Substitutions in a minibinder against a YchJ-like domain

A tryptophan on a strand of the target sat among several other aromatic residues, next to the first residue of the starting binder. The target was a YchJ-like middle NTF2-like domain-containing protein from Gammaproteobacteria, and the binder was an 85-residue minibinder. All structures and effects came from computational prediction, and none was confirmed by experiment.

Target sequence: MQSCECGHRKLWVNCCLPIIRGERQAITCEHLMRARFSAYVRRESSFLIRSWHPATRPPQLMIDPDIQWQHLEILSSKGGLGEQEGQVEFIATYLQDGREQTLHELSYFIRLQEAWHYFAPLPMPE

Starting binder: FSESRDDHFHRIVSLFVLIALRLLDRRGGDDLLFMANIYIDASREFRERYPDYYLPDTGMSDEEAHRRMRSLVRDALRRHLEARQ

Predicted structure:
Amino acid sequence: MQSCECGHRKLWVNCCLPIIRGERQAITCEHLMRARFSAYVRRESSFLIRSWHPATRPPQLMIDPDIQWQHLEILSSKGGLGEQEGQVEFIATYLQDGREQTLHELSYFIRLQEAWHYFAPLPMPE
Amino acid sequence: FSESRDDHFHRIVSLFVLIALRLLDRRGGDDLLFMANIYIDASREFRERYPDYYLPDTGMSDEEAHRRMRSLVRDALRRHLEARQ
């Protein structure tokens, strides 16, 4: 059974695709983070734009064709029902110029009306 | 999460985060959303004043956009701090 690239043990068609296609909303920040990672893998730019907070959305979104996202590991998350903000800490693995690289980020999310949106990266305090 | 980390809008967001860190009491709990609302207000005003910037061929440089956005963030911060009292 083929698992979704976002790290869930479900098939992509039952995991991230319904969220990307707008058939289902991401209930939590973690769900949105997984869907956005899957959207980078599958180059679903319209979903990335729609799930980006208008205040921080870049004027032009370009998905780098030389970056191949591989794997997502969620380290911690908060932000769900009844909450107005949330955070997801993750490590994502990608290939660039044939070399494996990692991105470690703490992402900040804000609920606009009933939908979670990506807002900005946060510095990790350690 | 975002692939791009080098454009002027990413630099503006990073400036907002630095301001938030300097103003946050880590025990305050609500300070991130307060700072986010400052940026949201400044961004709304920027879009109202300079709607053409979001078109493909605007004429405004990224450096000029950064200067104007920084000024709007400063003004929005002042208004929000006054209202917080």

That tryptophan was W69, which met binder F1 together with target M33, F37, Y40, F90 and L103. The binder's first helix lay along target T56, A120 and P123, and its second against A55, Y108, I110 and F119. Every substitution was made in the binder and compared with the reference, the best design up to that point.

Trial 1 combined F9Y in the first helix with D62E in the third. Neither original residue had a steady target contact. Predicted affinity was higher, and the pair entered the reference. Y9 packed along target T56, R57, P58 and P59 and hydrogen-bonded to the backbone of T56 and R57, while E62 made no lasting contact. The added hydroxyl probably anchored the ring on this loop, although F9Y was not tested alone.

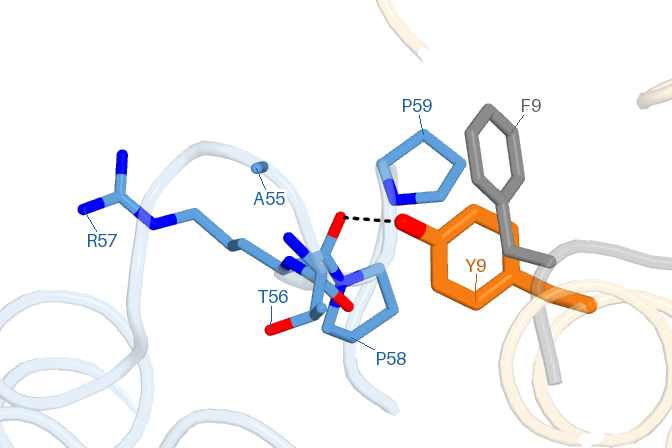
F9Y beside target residues A55 to P59, with the old side chain in gray, the new one in orange and the target in blue. These views use one predicted model apiece and draw its polar contacts as dashes; a bond that most other predictions lack is treated as absent in the text.

Trial 2 made S2V and R5F in the N-terminal loop, where S2 had rested on target W52 and R5 on L103. The pair was expected to reduce affinity and was dropped. V2 reached target Y118 and P121, but F5 found no partner. Backbone hydrogen bonds around F1 were rearranged and Y9 lost its bond to target R57, suggesting a less favorable seating of the loop.

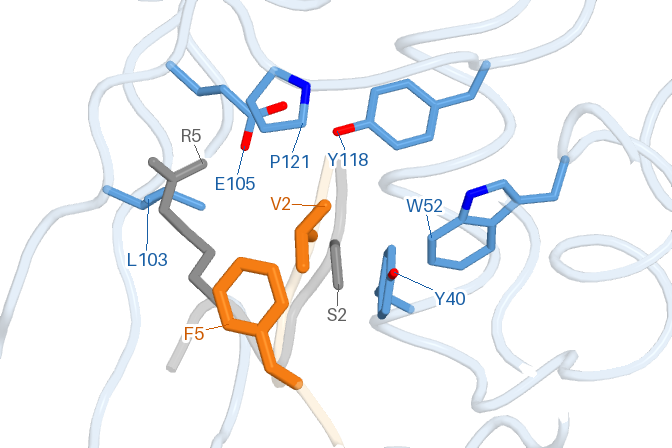
S2V and R5F with target Y40, W52, L103, E105, Y118 and P121.

In trial 3, R5V replaced the same arginine, and S14K replaced a first-helix serine that grazed target P121. Predicted affinity was lower. K14 packed against P121, but V5 made no steady contact, and binder L21, L32 and L33 each lost an interaction. Those losses may have outweighed the lysine's gain.

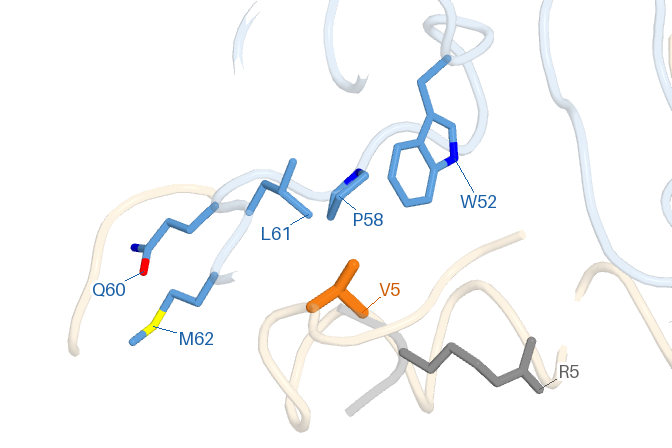
R5V near target W52, P58, Q60, L61 and M62, with the old binder overlaid on the new pose.

Trial 4 introduced S43V and R47F in the second helix, at two residues that only brushed target A55. Predicted affinity was much lower. The complex could not be placed with confidence, so no contacts were available to explain the result.

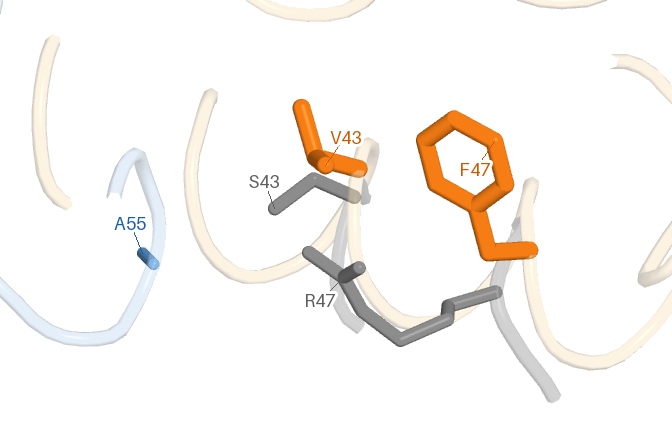
S43V and R47F with target A55.

Trial 5 tested S4L, at a loop serine in faint contact with target M62. The substitution was expected to reduce affinity. L4 packed on target W69 and Y94, but F1 and E3 lost backbone hydrogen bonds to target R36 and Y40, and S2 left W52. Fitting the leucine apparently pulled its neighbors out of place.

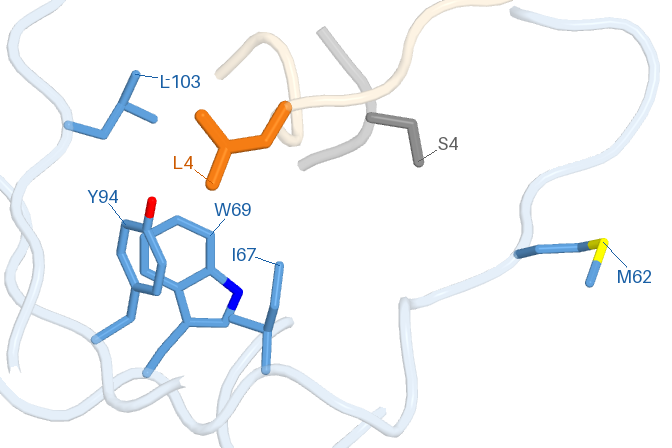
S4L with target M62, I67, W69, Y94 and L103.

Trial 6 was R5P alone, removing the arginine that lay on target L103. It was expected to enhance affinity and was carried forward. P5 only lightly touched target I67, Y94 and L103, while binder H10 gained contact with target Y118 and L18 with P123. Proline restricts the backbone and may have held the loop in a suitable shape, which phenylalanine and valine would not do.

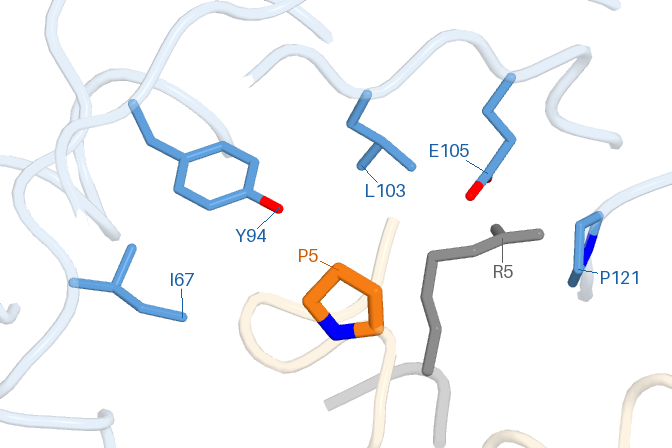
R5P with target I67, Y94, L103, E105 and P121.

Trial 7 paired S2R with L33F. S2 had skimmed target Y40, W52, L103 and Y118. In the second helix, L33 had packed on target I110 and made backbone hydrogen bonds to E85 and Y108. Predicted affinity fell sharply. R2 formed a salt bridge with target E105, and F33 packed on Q84, E85 and I110 without the leucine's backbone bonds. F1 and E3 also lost hydrogen bonds, so either larger side chain could have been responsible.

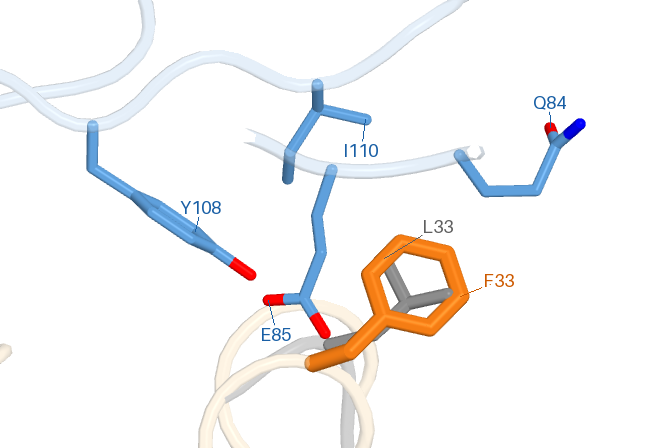
L33F with target Q84, E85, Y108 and I110.

Trial 8 made E3G and R26E. E3 had packed on target Y40, I63, D64, I67 and W69, with hydrogen bonds to Y40 and the D64 backbone, whereas R26 in the first helix had no steady contact. Predicted affinity was higher, and this design became the reference. G3 made only slight contact and E26 nothing steady, but F1 gained backbone hydrogen bonds to target S107 and Y118, and S2 gained one to Y40. Glycine may have let the terminus settle while removing a negative charge near target D64, though R26E could also have contributed.

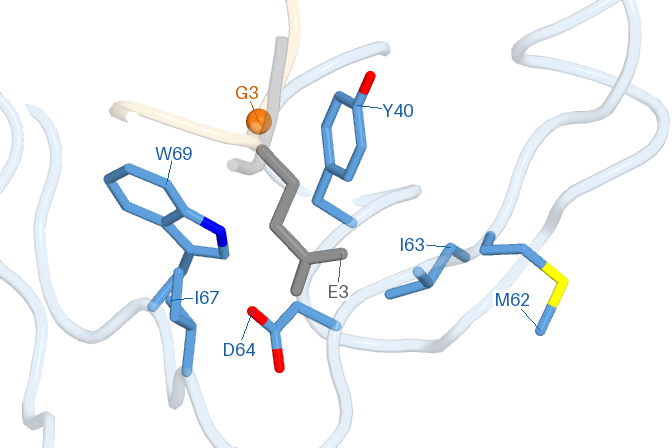
E3G with target Y40, M62, I63, D64, I67 and W69.

Trial 9 tested L32F, at a second-helix leucine lying against target Y108 and L122. Predicted affinity was essentially unchanged, and the leucine stayed. F32 met the same two residues, so the patch seemed to accept a ring without rewarding it.

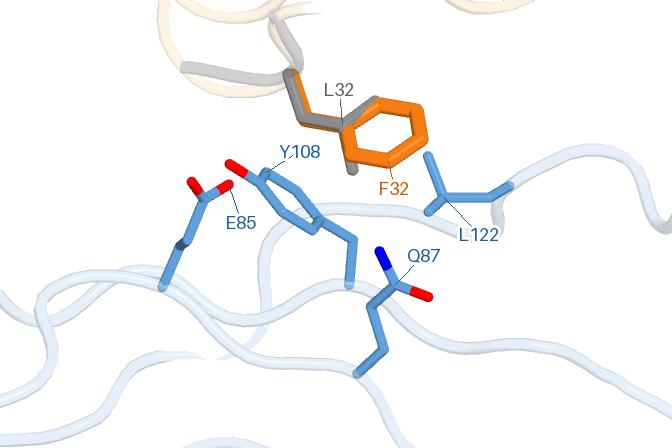
L32F with target E85, Q87, Y108 and L122.

Trial 10 combined A36Q and Y39R in the same helix. Both original residues had touched target F119, and Y39 also covered A55 and T56. The pair was expected to reduce affinity greatly. The binder shifted, neither new residue held a contact, and Y9 lost target T56. Long polar side chains probably suited this largely nonpolar surface poorly.

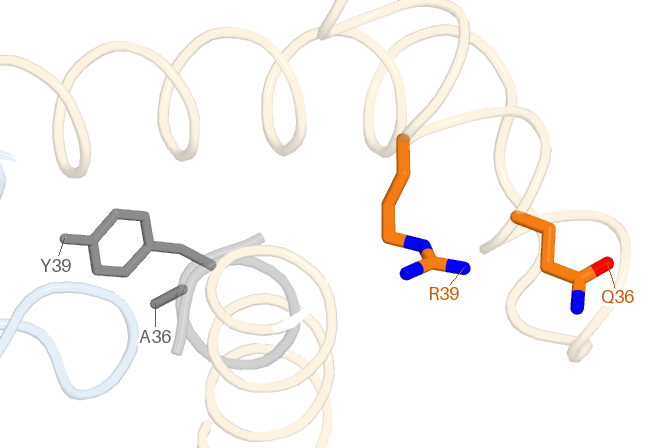
A36Q and Y39R, with the old binder overlaid on the new pose and no target residue close enough to draw.

In trial 11, Y9K replaced the tyrosine that lay along target T56 to P59. Predicted affinity was far lower. K9 made no steady contact, the pose moved, and binder H10 lost target W52 and P58. A flexible lysine presumably could not supply both a flat packing surface and well-placed hydrogen bonds.

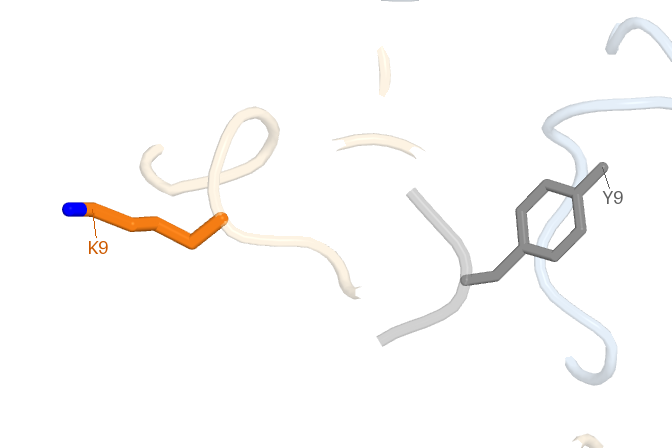
Y9K, with the old binder overlaid on the new pose and no target residue within drawing range.

Trial 12 made L32Y and M35F. L32 had packed on target Y108 and L122, which its helix neighbor M35 only grazed. The result was a large drop in predicted affinity. Y32 kept both partners and added a backbone hydrogen bond to Y108, F35 packed on Y108 and F119, and binder V13 lost target T56. These contacts did not explain so large an effect. Since phenylalanine was tolerated at 32, the hydroxyl or the second ring was a likelier cause than a ring at 32 itself.

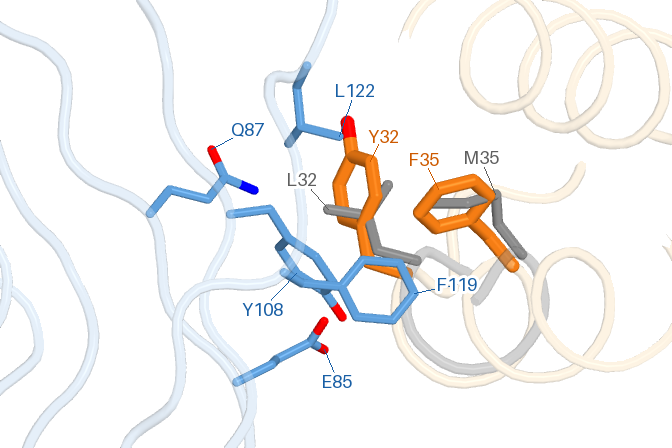
L32Y and M35F with target E85, Q87, Y108, F119 and L122.

Trial 13 introduced F1I and P5Q. F1 had filled the aromatic pocket, with backbone hydrogen bonds to target R36, S107 and Y118, and P5 now packed on I67, W69 and Y94. Predicted affinity was much lower. The binder took a different pose, in which I1 touched the same pocket residues but bonded to target Y40 and E105, and Q5 had no steady partner. Losing the ring, the proline's rigidity or both may have unseated the loop.

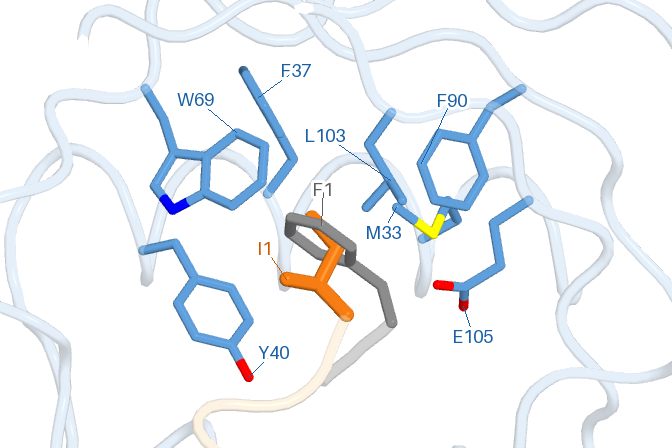
F1I with target M33, F37, Y40, W69, F90, L103 and E105.

Trial 14 paired L33E with I40Y in the second helix. L33 had lain against target E85 and I110 with a backbone bond to Y108, and I40 against A55. The pair was expected to reduce affinity. The pose shifted and neither replacement kept a contact. Glutamate near target E85 was plausibly repelled, though the bulkier tyrosine may also have interfered.

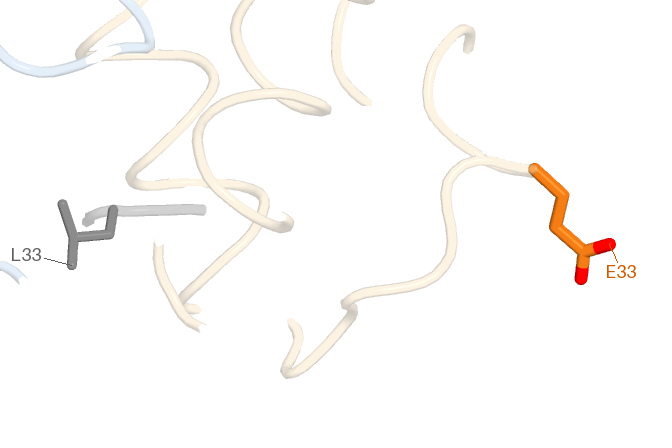
L33E, with the old binder overlaid on the new pose and no target residue near enough to show.

Trial 15 changed the same leucine alone, as L33Y. Predicted affinity was far lower. Y33 held no contact, the binder moved, and Y9 lost target T56. Together with the phenylalanine and glutamate variants, this suggested a site suited to a modest aliphatic side chain.

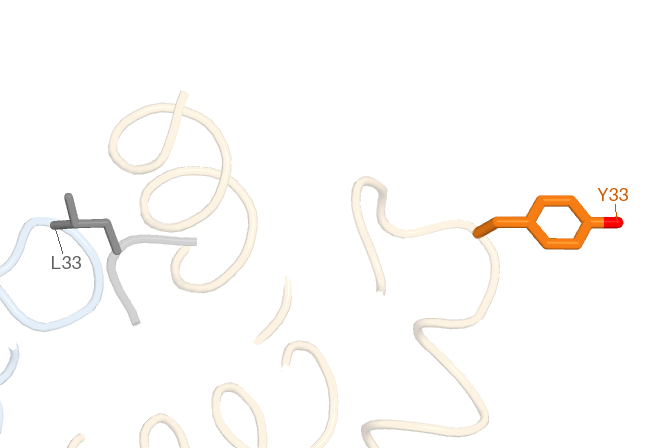
L33Y, with the old binder overlaid on the new pose and no target residue close enough to draw.

Trial 16 combined F1L, in the aromatic pocket, with Y9R, against the target's T56 to P59 loop. Predicted affinity was lower. The pose shifted, and L1 stayed in the pocket but missed target F37 and L103. R9, like the lysine before it, found no steady partner. Both lost rings may have mattered.

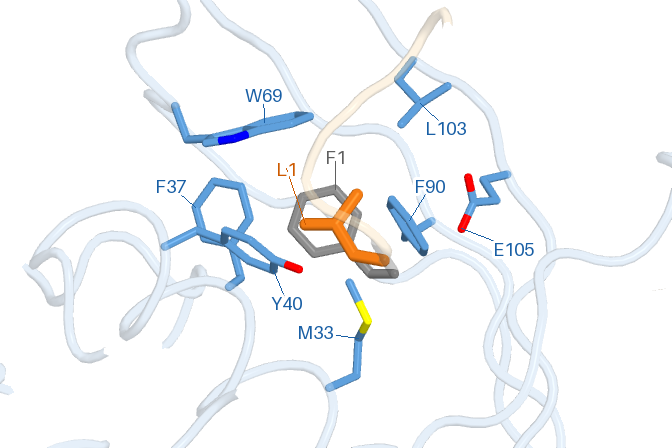
F1L with target M33, F37, Y40, W69, F90, L103 and E105.

Trial 17 made S2N and Y39W. S2 had touched target W52 with a backbone bond to Y40, and Y39 had covered A55, T56 and F119. Predicted affinity was about the same, so the reference stood. N2 kept the serine's contacts and added target Y118, while W39 covered the same patch as tyrosine. Both replacements seemed to preserve the existing fit.

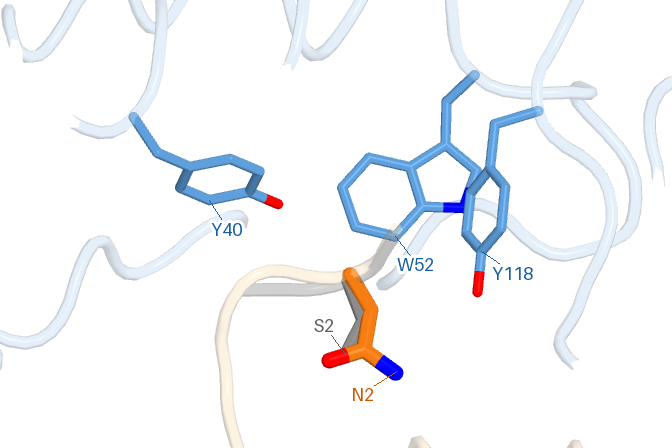
S2N with target Y40, W52 and Y118.

The best design was therefore the one from trial 8, carrying E3G, P5 from R5P, F9Y, R26E and D62E. Its modelled interface was confident, and its predicted affinity was much higher than that of the start.

Final binder: FSGSPDDHYHRIVSLFVLIALRLLDERGGDDLLFMANIYIDASREFRERYPDYYLPDTGMSEEEAHRRMRSLVRDALRRHLEARQ

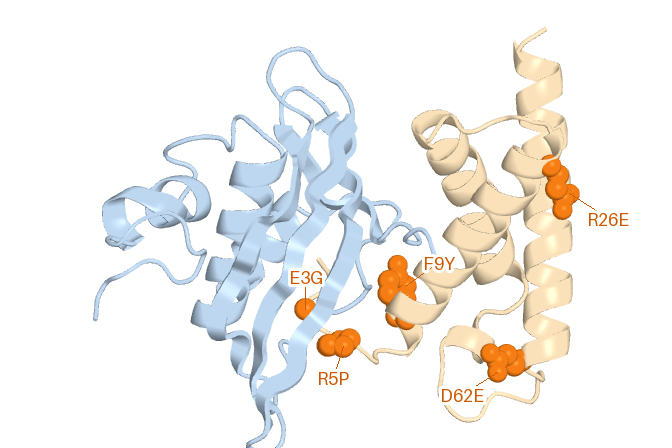
The final complex, with the target in pale blue, the binder in pale orange and the side chains that differ from the start as orange spheres.

The predictions favored phenylalanine at binder position 1, in the pocket of target M33, F37, Y40, W69, F90 and L103, followed by a loop with small residues at 2 to 4 and proline at 5. They favored tyrosine at 9, packing and hydrogen-bonding along target T56 to P59. On the second helix they favored leucine or phenylalanine at 32 against target Y108 and L122, leucine at 33 against I110, alanine at 36 against F119, and an aromatic residue at 39 over A55 and T56, although several of these preferences rested on paired substitutions. They argued against basic residues at 9, rings or an acid at 33, long polar residues at 36 and 39 together, paired hydrophobic replacements at 43 and 47, and added bulk that gained contacts at the expense of the N-terminal loop's backbone hydrogen bonds.